Mutating a minibinder against a phosphopantetheine attachment site

The target is a phosphopantetheine attachment site from Micromonosporaceae, possibly one domain of a larger protein.

Target sequence: MSVDVAALQKEAIEWVREWNEDDLPVELDADTPLLAKGLLDSMGMVAFVSFLEERFDLRFDFTSFVPGPNASIRTLLDHCLGR

Starting minibinder sequence: SLEEKVEVIDEKGDAFLKEVVKEHPNDSLEEWKSYAKDFFDGLREEYKDDEELEEALVEIESLYHDVLHVLKVLHWRQNN

Predicted starting complex, target first:
């Protein structure tokens, strides 16, 4: 069964919106830089990664994937899906 | 252009982050921030005649401190 990436992106977008209590500093889509555009602070990013790990039953390997300041929902989910 | 220079800096910054995590995985967050300072001091010297970029580098370096904080916390979780 193929993974519905758009549905997963929607779920992640909703998480980030909830983190911000729907008070977003910029428009949010799957490509919006999360740290660089102020959608998450450092603790928010840690929480988001933890959410992705629990949601997908996986562990991020930061020796092979190093998110930079422009990390987005798309880049993080692509890592989770092995893409 | 400013956009082109920022793209080059992003590429160098990605390489910097990978190097820090790979070569200094157990160093403290303060040591990682010190490496970032050396990296950004080098960039400031390279682009010293570009005032607009120099202002942007202040914000970019602060953002890299946040990134390093995330990476250090996640590394701690991975090893505990």

All structures and effects on binding described here are computed predictions, untested by experiment.

Mutant 1. Should L74R and R77Y be adopted in the starting design, our current lead, the target is predicted to be held far more weakly. Binder Leu74 rests against target Val46, Val49 and Phe62, while binder Arg77 hydrogen-bonds to target Ser50 and forms a salt bridge with Glu53. The mutant cannot be placed reliably, but it plausibly suffers from putting a charge in a greasy patch and removing one from a polar edge.

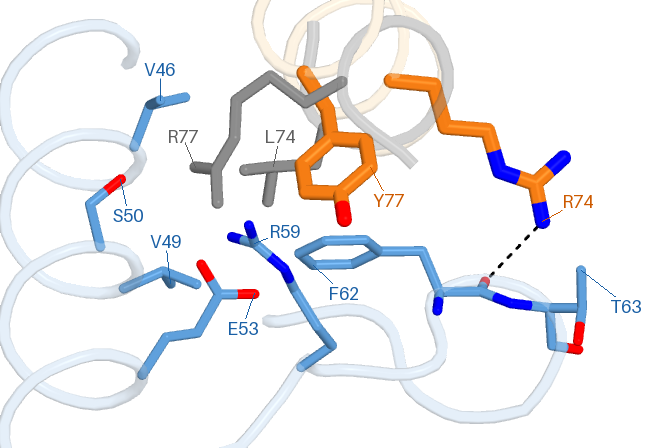
L74R and R77Y, with old side chains in gray, new ones in orange and target residues, including Val46, Val49, Ser50, Glu53 and Phe62, in blue. The close-ups each come from a single predicted structure, whose polar contacts are dashed; a bond that most other predictions lack is treated as absent in the text.

Mutant 2. Consider L63F, V70N and R77K, which together greatly worsen modeled binding. In the current lead, Leu63 touches target Ala36 and Pro69, Val70 sits against target Ser42, Met45 and Val46, and Arg77 makes its polar contacts. Asparagine may be too polar to replace Val70, though no dependable binding arrangement emerges to confirm this.

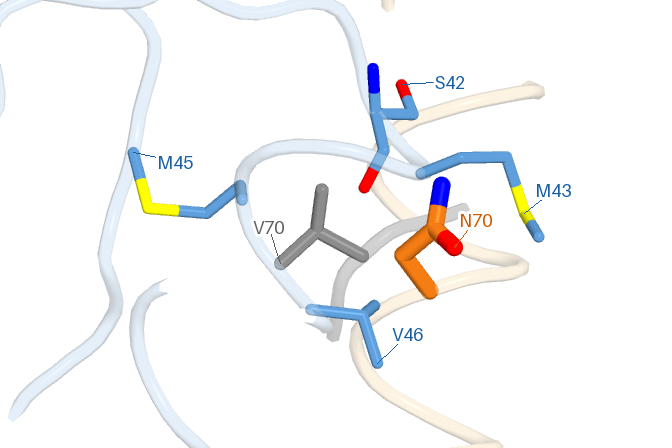
V70N beside target Ser42, Met43, Met45 and Val46.

Mutant 3. Under V67T and L74R, predicted affinity goes down. Binder Thr67 keeps the valine's contact with target Gly68 but loses Pro69. Binder Arg74 still meets target Val49 and Phe62, and trades Val46 for a salt bridge with Glu53. The new charge pair apparently does not repay the lost nonpolar contact.

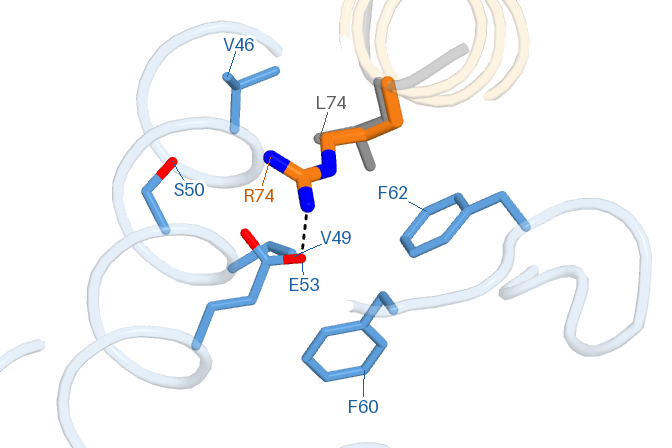
L74R among target Val46, Val49, Glu53 and Phe62.

Mutant 4. Compared with the current lead, D10S, L63A and V70I produce much looser computed binding. Binder position 10 only grazes target Asn70 either way, and the small Ala63 keeps target Pro69 but loses Ala36. Binder Ile70 gains target Leu35 in place of Val46, while binder His69 and Leu71 lose target Ser42 and Pro67, respectively. These changes suggest that the binder's third helix sits less snugly.

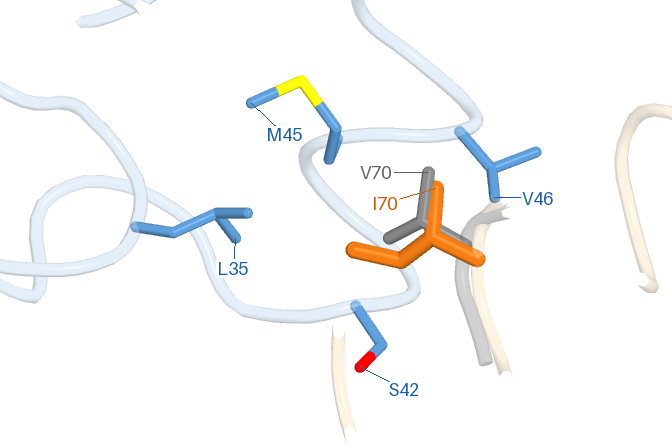
V70I with target Leu35, Ser42, Met45 and Val46.

Mutant 5. Note that Y64H, L71F and R77Y weaken predicted affinity. Binder His64 still touches target Pro69, and Phe71 retains the leucine's target partners Phe62, Val66 and Pro67. Binder Tyr77, however, finds no lasting partner, so the loss of the arginine's links to target Ser50 and Glu53 is the likeliest cause.

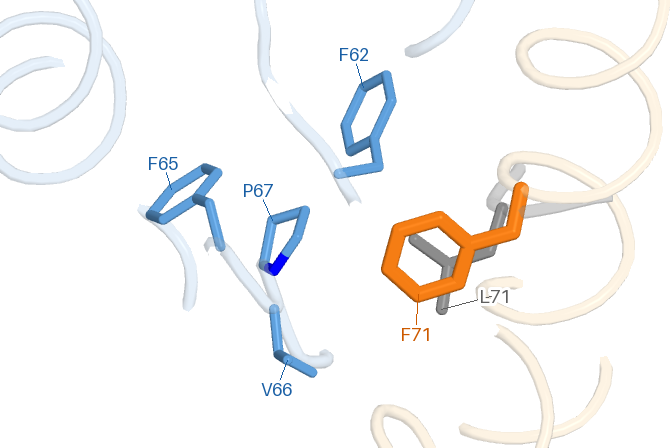
L71F near target Phe62, Val66 and Pro67.

Mutant 6. Should Y64L and L74Y be adopted, expect the target to be held more weakly. Binder Leu64 hardly reaches target Pro69, where the tyrosine ring had rested. Binder Tyr74 keeps the leucine's contacts and adds hydrogen bonds to target Ser50 and the backbone of Val46 and Ser50. Extra hydrogen bonds, then, do not guarantee a better design.

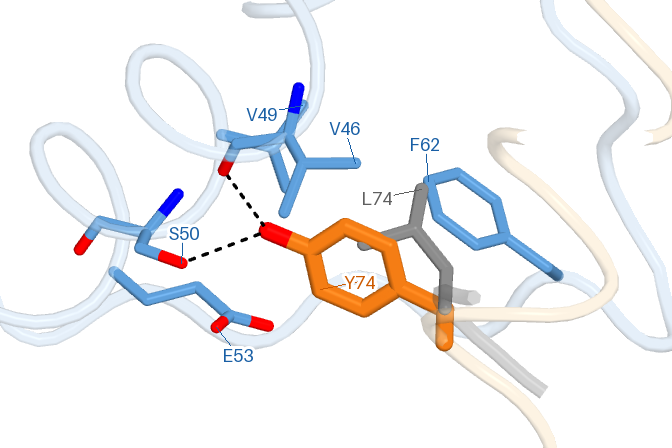
L74Y beside target Val46, Val49, Ser50 and Phe62.

Mutant 7. Consider D10E, K18F and Y64Q, which sharply worsen predicted binding. In the current lead, Asp10 brushes target Asn70, Lys18 leans on target Val66 and Tyr64 on target Pro69. All three thus face one target loop, but the mutant's placement is too uncertain to show which mutation does the harm.

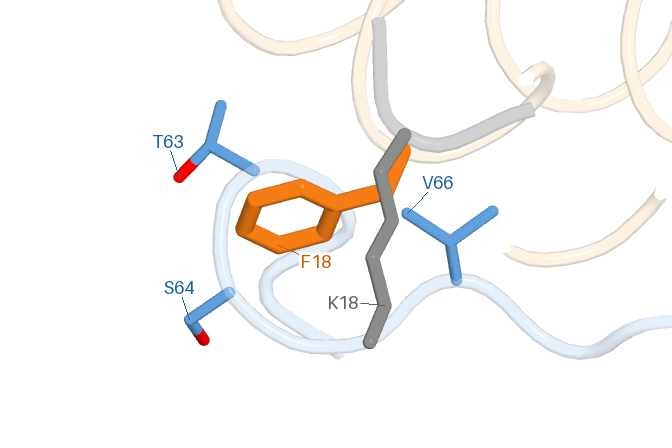
K18F overlaid on the current lead's pose, near target Thr63, Ser64 and Val66.

Mutant 8. Under D10F, D66L and R77Q, modeled affinity falls. Binder Phe10 and Leu66 settle against target Pro69 and Ser42, respectively, whereas the aspartates scarcely touched the target. Binder Gln77 only skims target Val46 and Ser50. Losing the arginine's hydrogen bond and salt bridge may outweigh the added packing.

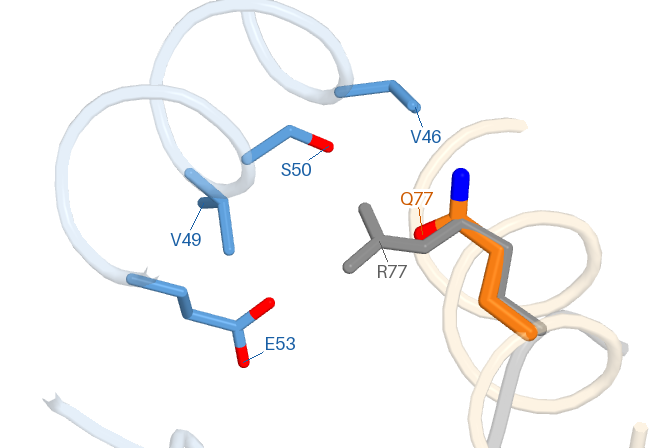
R77Q with target Val46, Val49, Ser50 and Glu53.

Mutant 9. H69L and Q78L produce predicted binding about equivalent to that of the current lead, which stays in place. Binder Leu69 remains against target Ser42 but cannot make the histidine's hydrogen bond. Binder Leu78 packs against target Phe62, which the glutamine merely brushed. A small loss and a small gain may cancel.

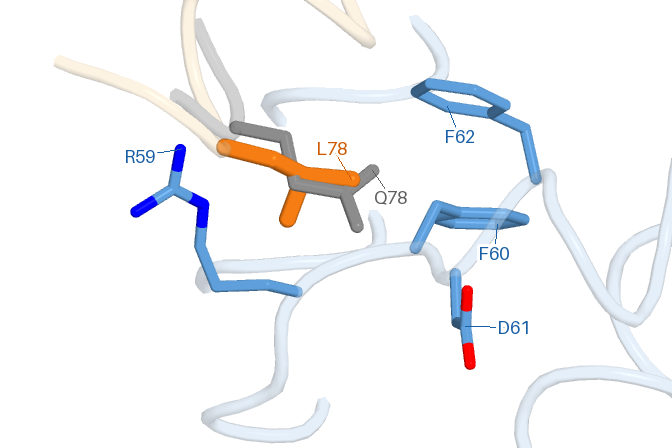
Q78L near target Arg59, Phe60 and Phe62.

Mutant 10. Note that L17V, Y64R and L74Y greatly weaken computed affinity. They alter the binder's contacts with target Val66, with Pro69, and with the patch of Val46, Val49 and Phe62, respectively. Disturbing these nonpolar sites together may be too much, though there is no trustworthy model of the complex to inspect.

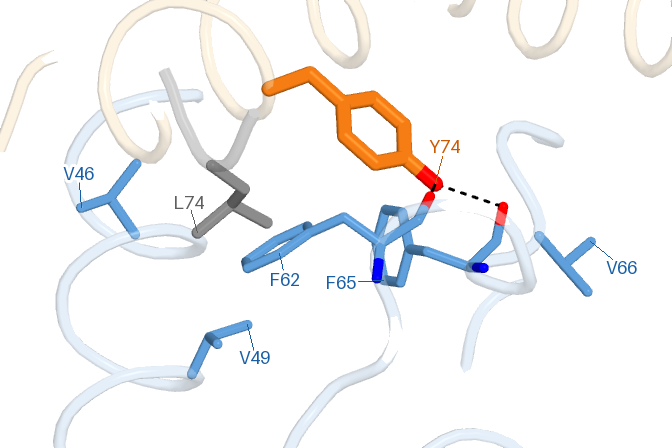
L74Y with target Val46, Val49, Phe62 and Val66.

Mutant 11. Should D14T, Y64W and V67F be adopted, the modeled hold on the target loosens. Binder position 14 makes no stable contact either way, and Trp64 stays on target Pro69. Binder Phe67 adds target Leu35 and Pro67, and binder Asp66 gains a backbone hydrogen bond to target Ser42. Yet binder Leu71 loses target Val66 and Pro67, suggesting that the new ring displaces its neighbor.

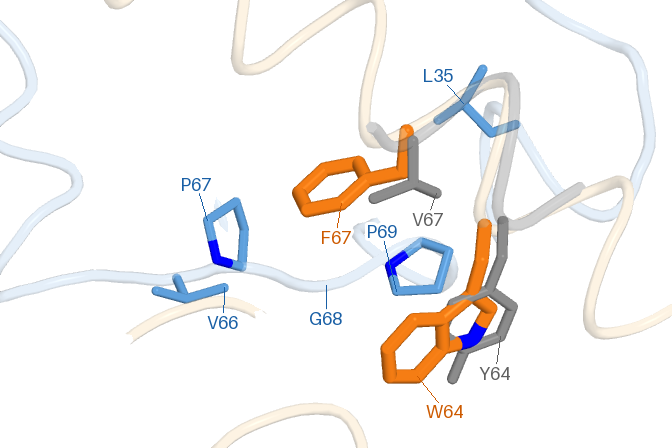
V67F and Y64W beside target Leu35, Pro67, Gly68 and Pro69.

Mutant 12. Consider F16L, H65F and V73I, which improve predicted binding and are carried forward as the current lead. Binder positions 16 and 65 have no lasting target contact before or after, while Ile73 presents a larger branched side chain to the same target residue, Val46. Binder Asp66 gains a backbone hydrogen bond to target Ser42, and Leu71 loses target Pro67. A fuller fit against Val46 is plausible, but the other two mutations could act through the binder's fold.

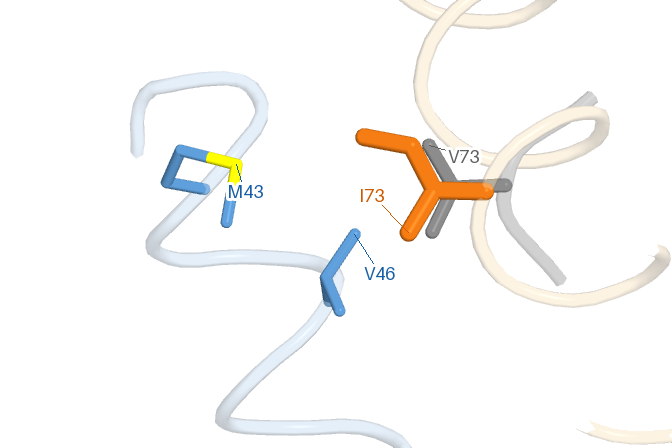
V73I near target Met43 and Val46.

Mutant 13. Under D66R and I73M, predicted affinity drops. Binder Arg66 hydrogen-bonds to the backbone of target Leu35 instead of to Ser42, and Met73 reaches target Ser42 as well as Val46. The binder gains packing on target Leu35 and Pro67, but its Val67 loses target Gly68, its Val70 loses target Val46, and its Asp10 loses a hydrogen bond to target Asn70. The interface seems to shift into a poorer fit.

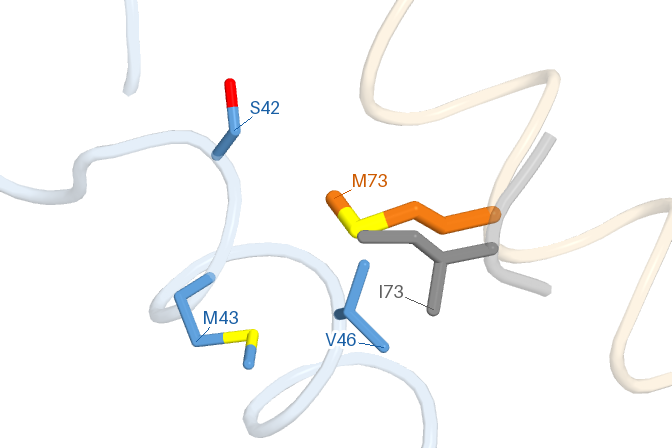
I73M with target Ser42, Met43 and Val46.

Mutant 14. Against the current lead, D14L, Y64G and V70Y produce far looser modeled binding. Binder Asp14 only grazes target Gly68 and Pro69, whereas Tyr64 and Val70 are well engaged. With no reliable complex, we can only infer that glycine removes the ring from target Pro69 and may destabilize the helix, while tyrosine may crowd target Ser42, Met45 and Val46.

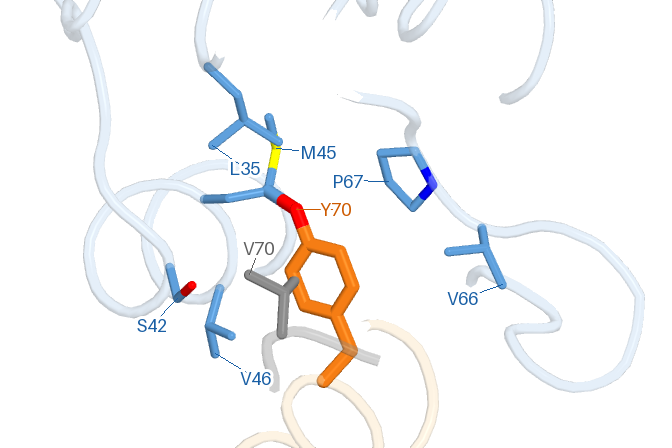
V70Y among target Leu35, Ser42, Met45 and Val46.

Mutant 15. Note that L63Y, L71M and L74F severely weaken predicted affinity. Binder Tyr63 and Phe74 keep the leucines' partners, and Tyr63 adds a hydrogen bond to the backbone of target Ala36. However, binder Met71 and Val21 both lose target Phe62, and binder Asp66 loses its bond to target Ser42. The leucines at 71 and 74 probably fit around Phe62 better.

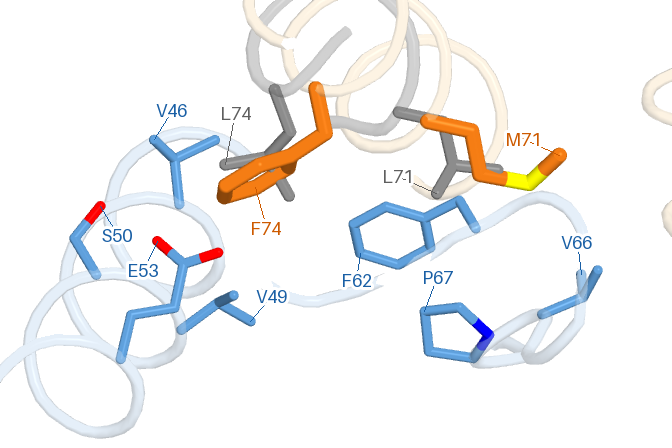
L74F and L71M beside target Val46, Val49, Phe62 and Val66.

Mutant 16. Should D10E, L63E and H69E be adopted, the target is expected to be held about equally tightly, so the current lead stays. Binder Glu10 preserves the hydrogen bond to target Asn70, and Glu69 adds one to target Ser42. Binder Glu63 still lies against target Ala36 and Pro69, perhaps because its methylene groups can stand in for leucine.

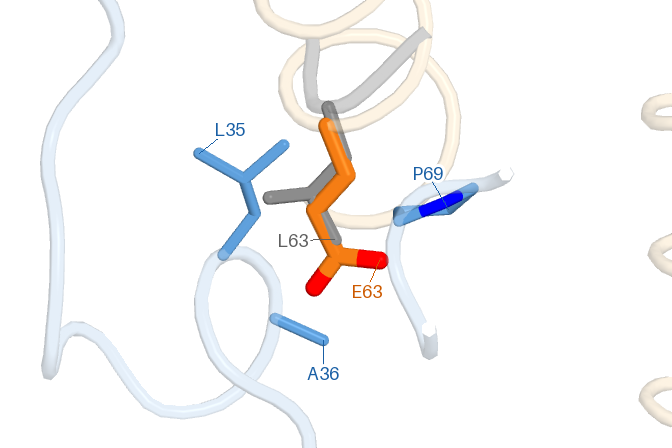
L63E near target Leu35, Ala36 and Pro69.

Mutant 17. Consider K18A and H69E, which improve computed binding and join the current lead. Binder Lys18 and His69 had rested on target Val66 and Ser42, respectively, and their replacements hardly reach those partners. The contacts do not explain the gain, and neither mutation can be credited alone.

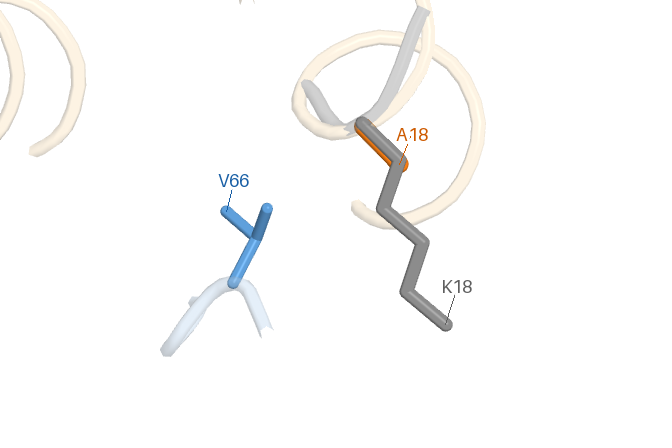
K18A beside target Val66.

Mutant 18. Under L63F, Y64F and D66S, predicted affinity falls steeply. Binder Phe63 keeps target Ala36 and Pro69, and Ser66 turns a faint contact with target Ser42 into a backbone hydrogen bond. But binder Phe64 leaves target Pro69, and binder Asp10 loses its hydrogen bond to target Asn70, which suggests a poorer grip on that loop.

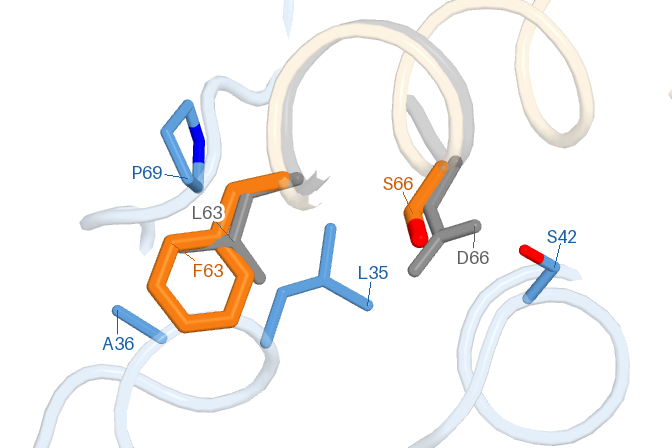
L63F and D66S with target Leu35, Ala36, Ser42 and Pro69.

The best design overall is mutant 17, which carries F16L, K18A, H65F, H69E and V73I and is predicted to bind far better than the starting design.

Final sequence: SLEEKVEVIDEKGDALLAEVVKEHPNDSLEEWKSYAKDFFDGLREEYKDDEELEEALVEIESLYFDVLEVLKILHWRQNN

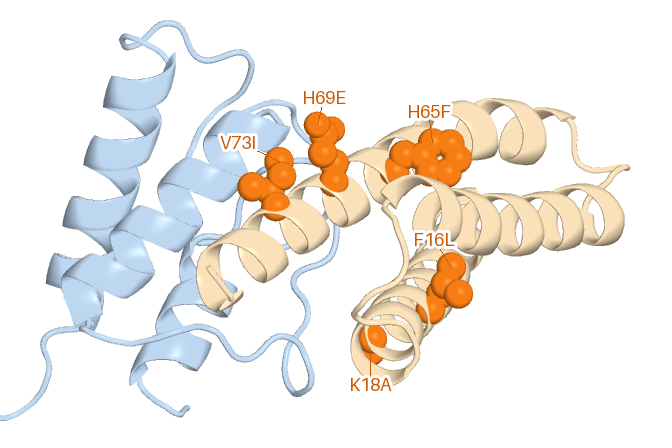
The final complex, with the target in pale blue, the binder in pale orange and side chains that differ from the start as orange spheres.

For this target, the predictions favor a helix with a face of modestly sized aliphatic side chains. In the confidently modeled final complex, binder Val70, Ile73 and Leu74 cover the target helix from Ser42 to Val49. Binder Leu71 and Leu74, with Leu17 and Val21 from the first helix, gather around target Phe62 and Val66. Binder Leu63, Tyr64 and Val67 surround target Pro69, and every mutant that replaces Tyr64 fares worse, although each has other mutations too.

At the edges, the predictions favor polar side chains. Binder Asp10 hydrogen-bonds to target Asn70, binder Arg77 to target Ser50, and binder Gln78 to target Glu53, Arg59 and Phe60. Alanine at binder position 18 and glutamate at 69 are favored as a pair, despite making little contact.

The predictions disfavor mutants that replace Arg77, put polar or aromatic side chains at binder positions 67, 70 or 74, or put aromatic ones at 63 or 71. Because mutations always come in groups, these preferences are inferred from recurring patterns. The broadest is that a new hydrogen bond or a larger ring seldom improves predicted binding when existing contacts are lost along the way.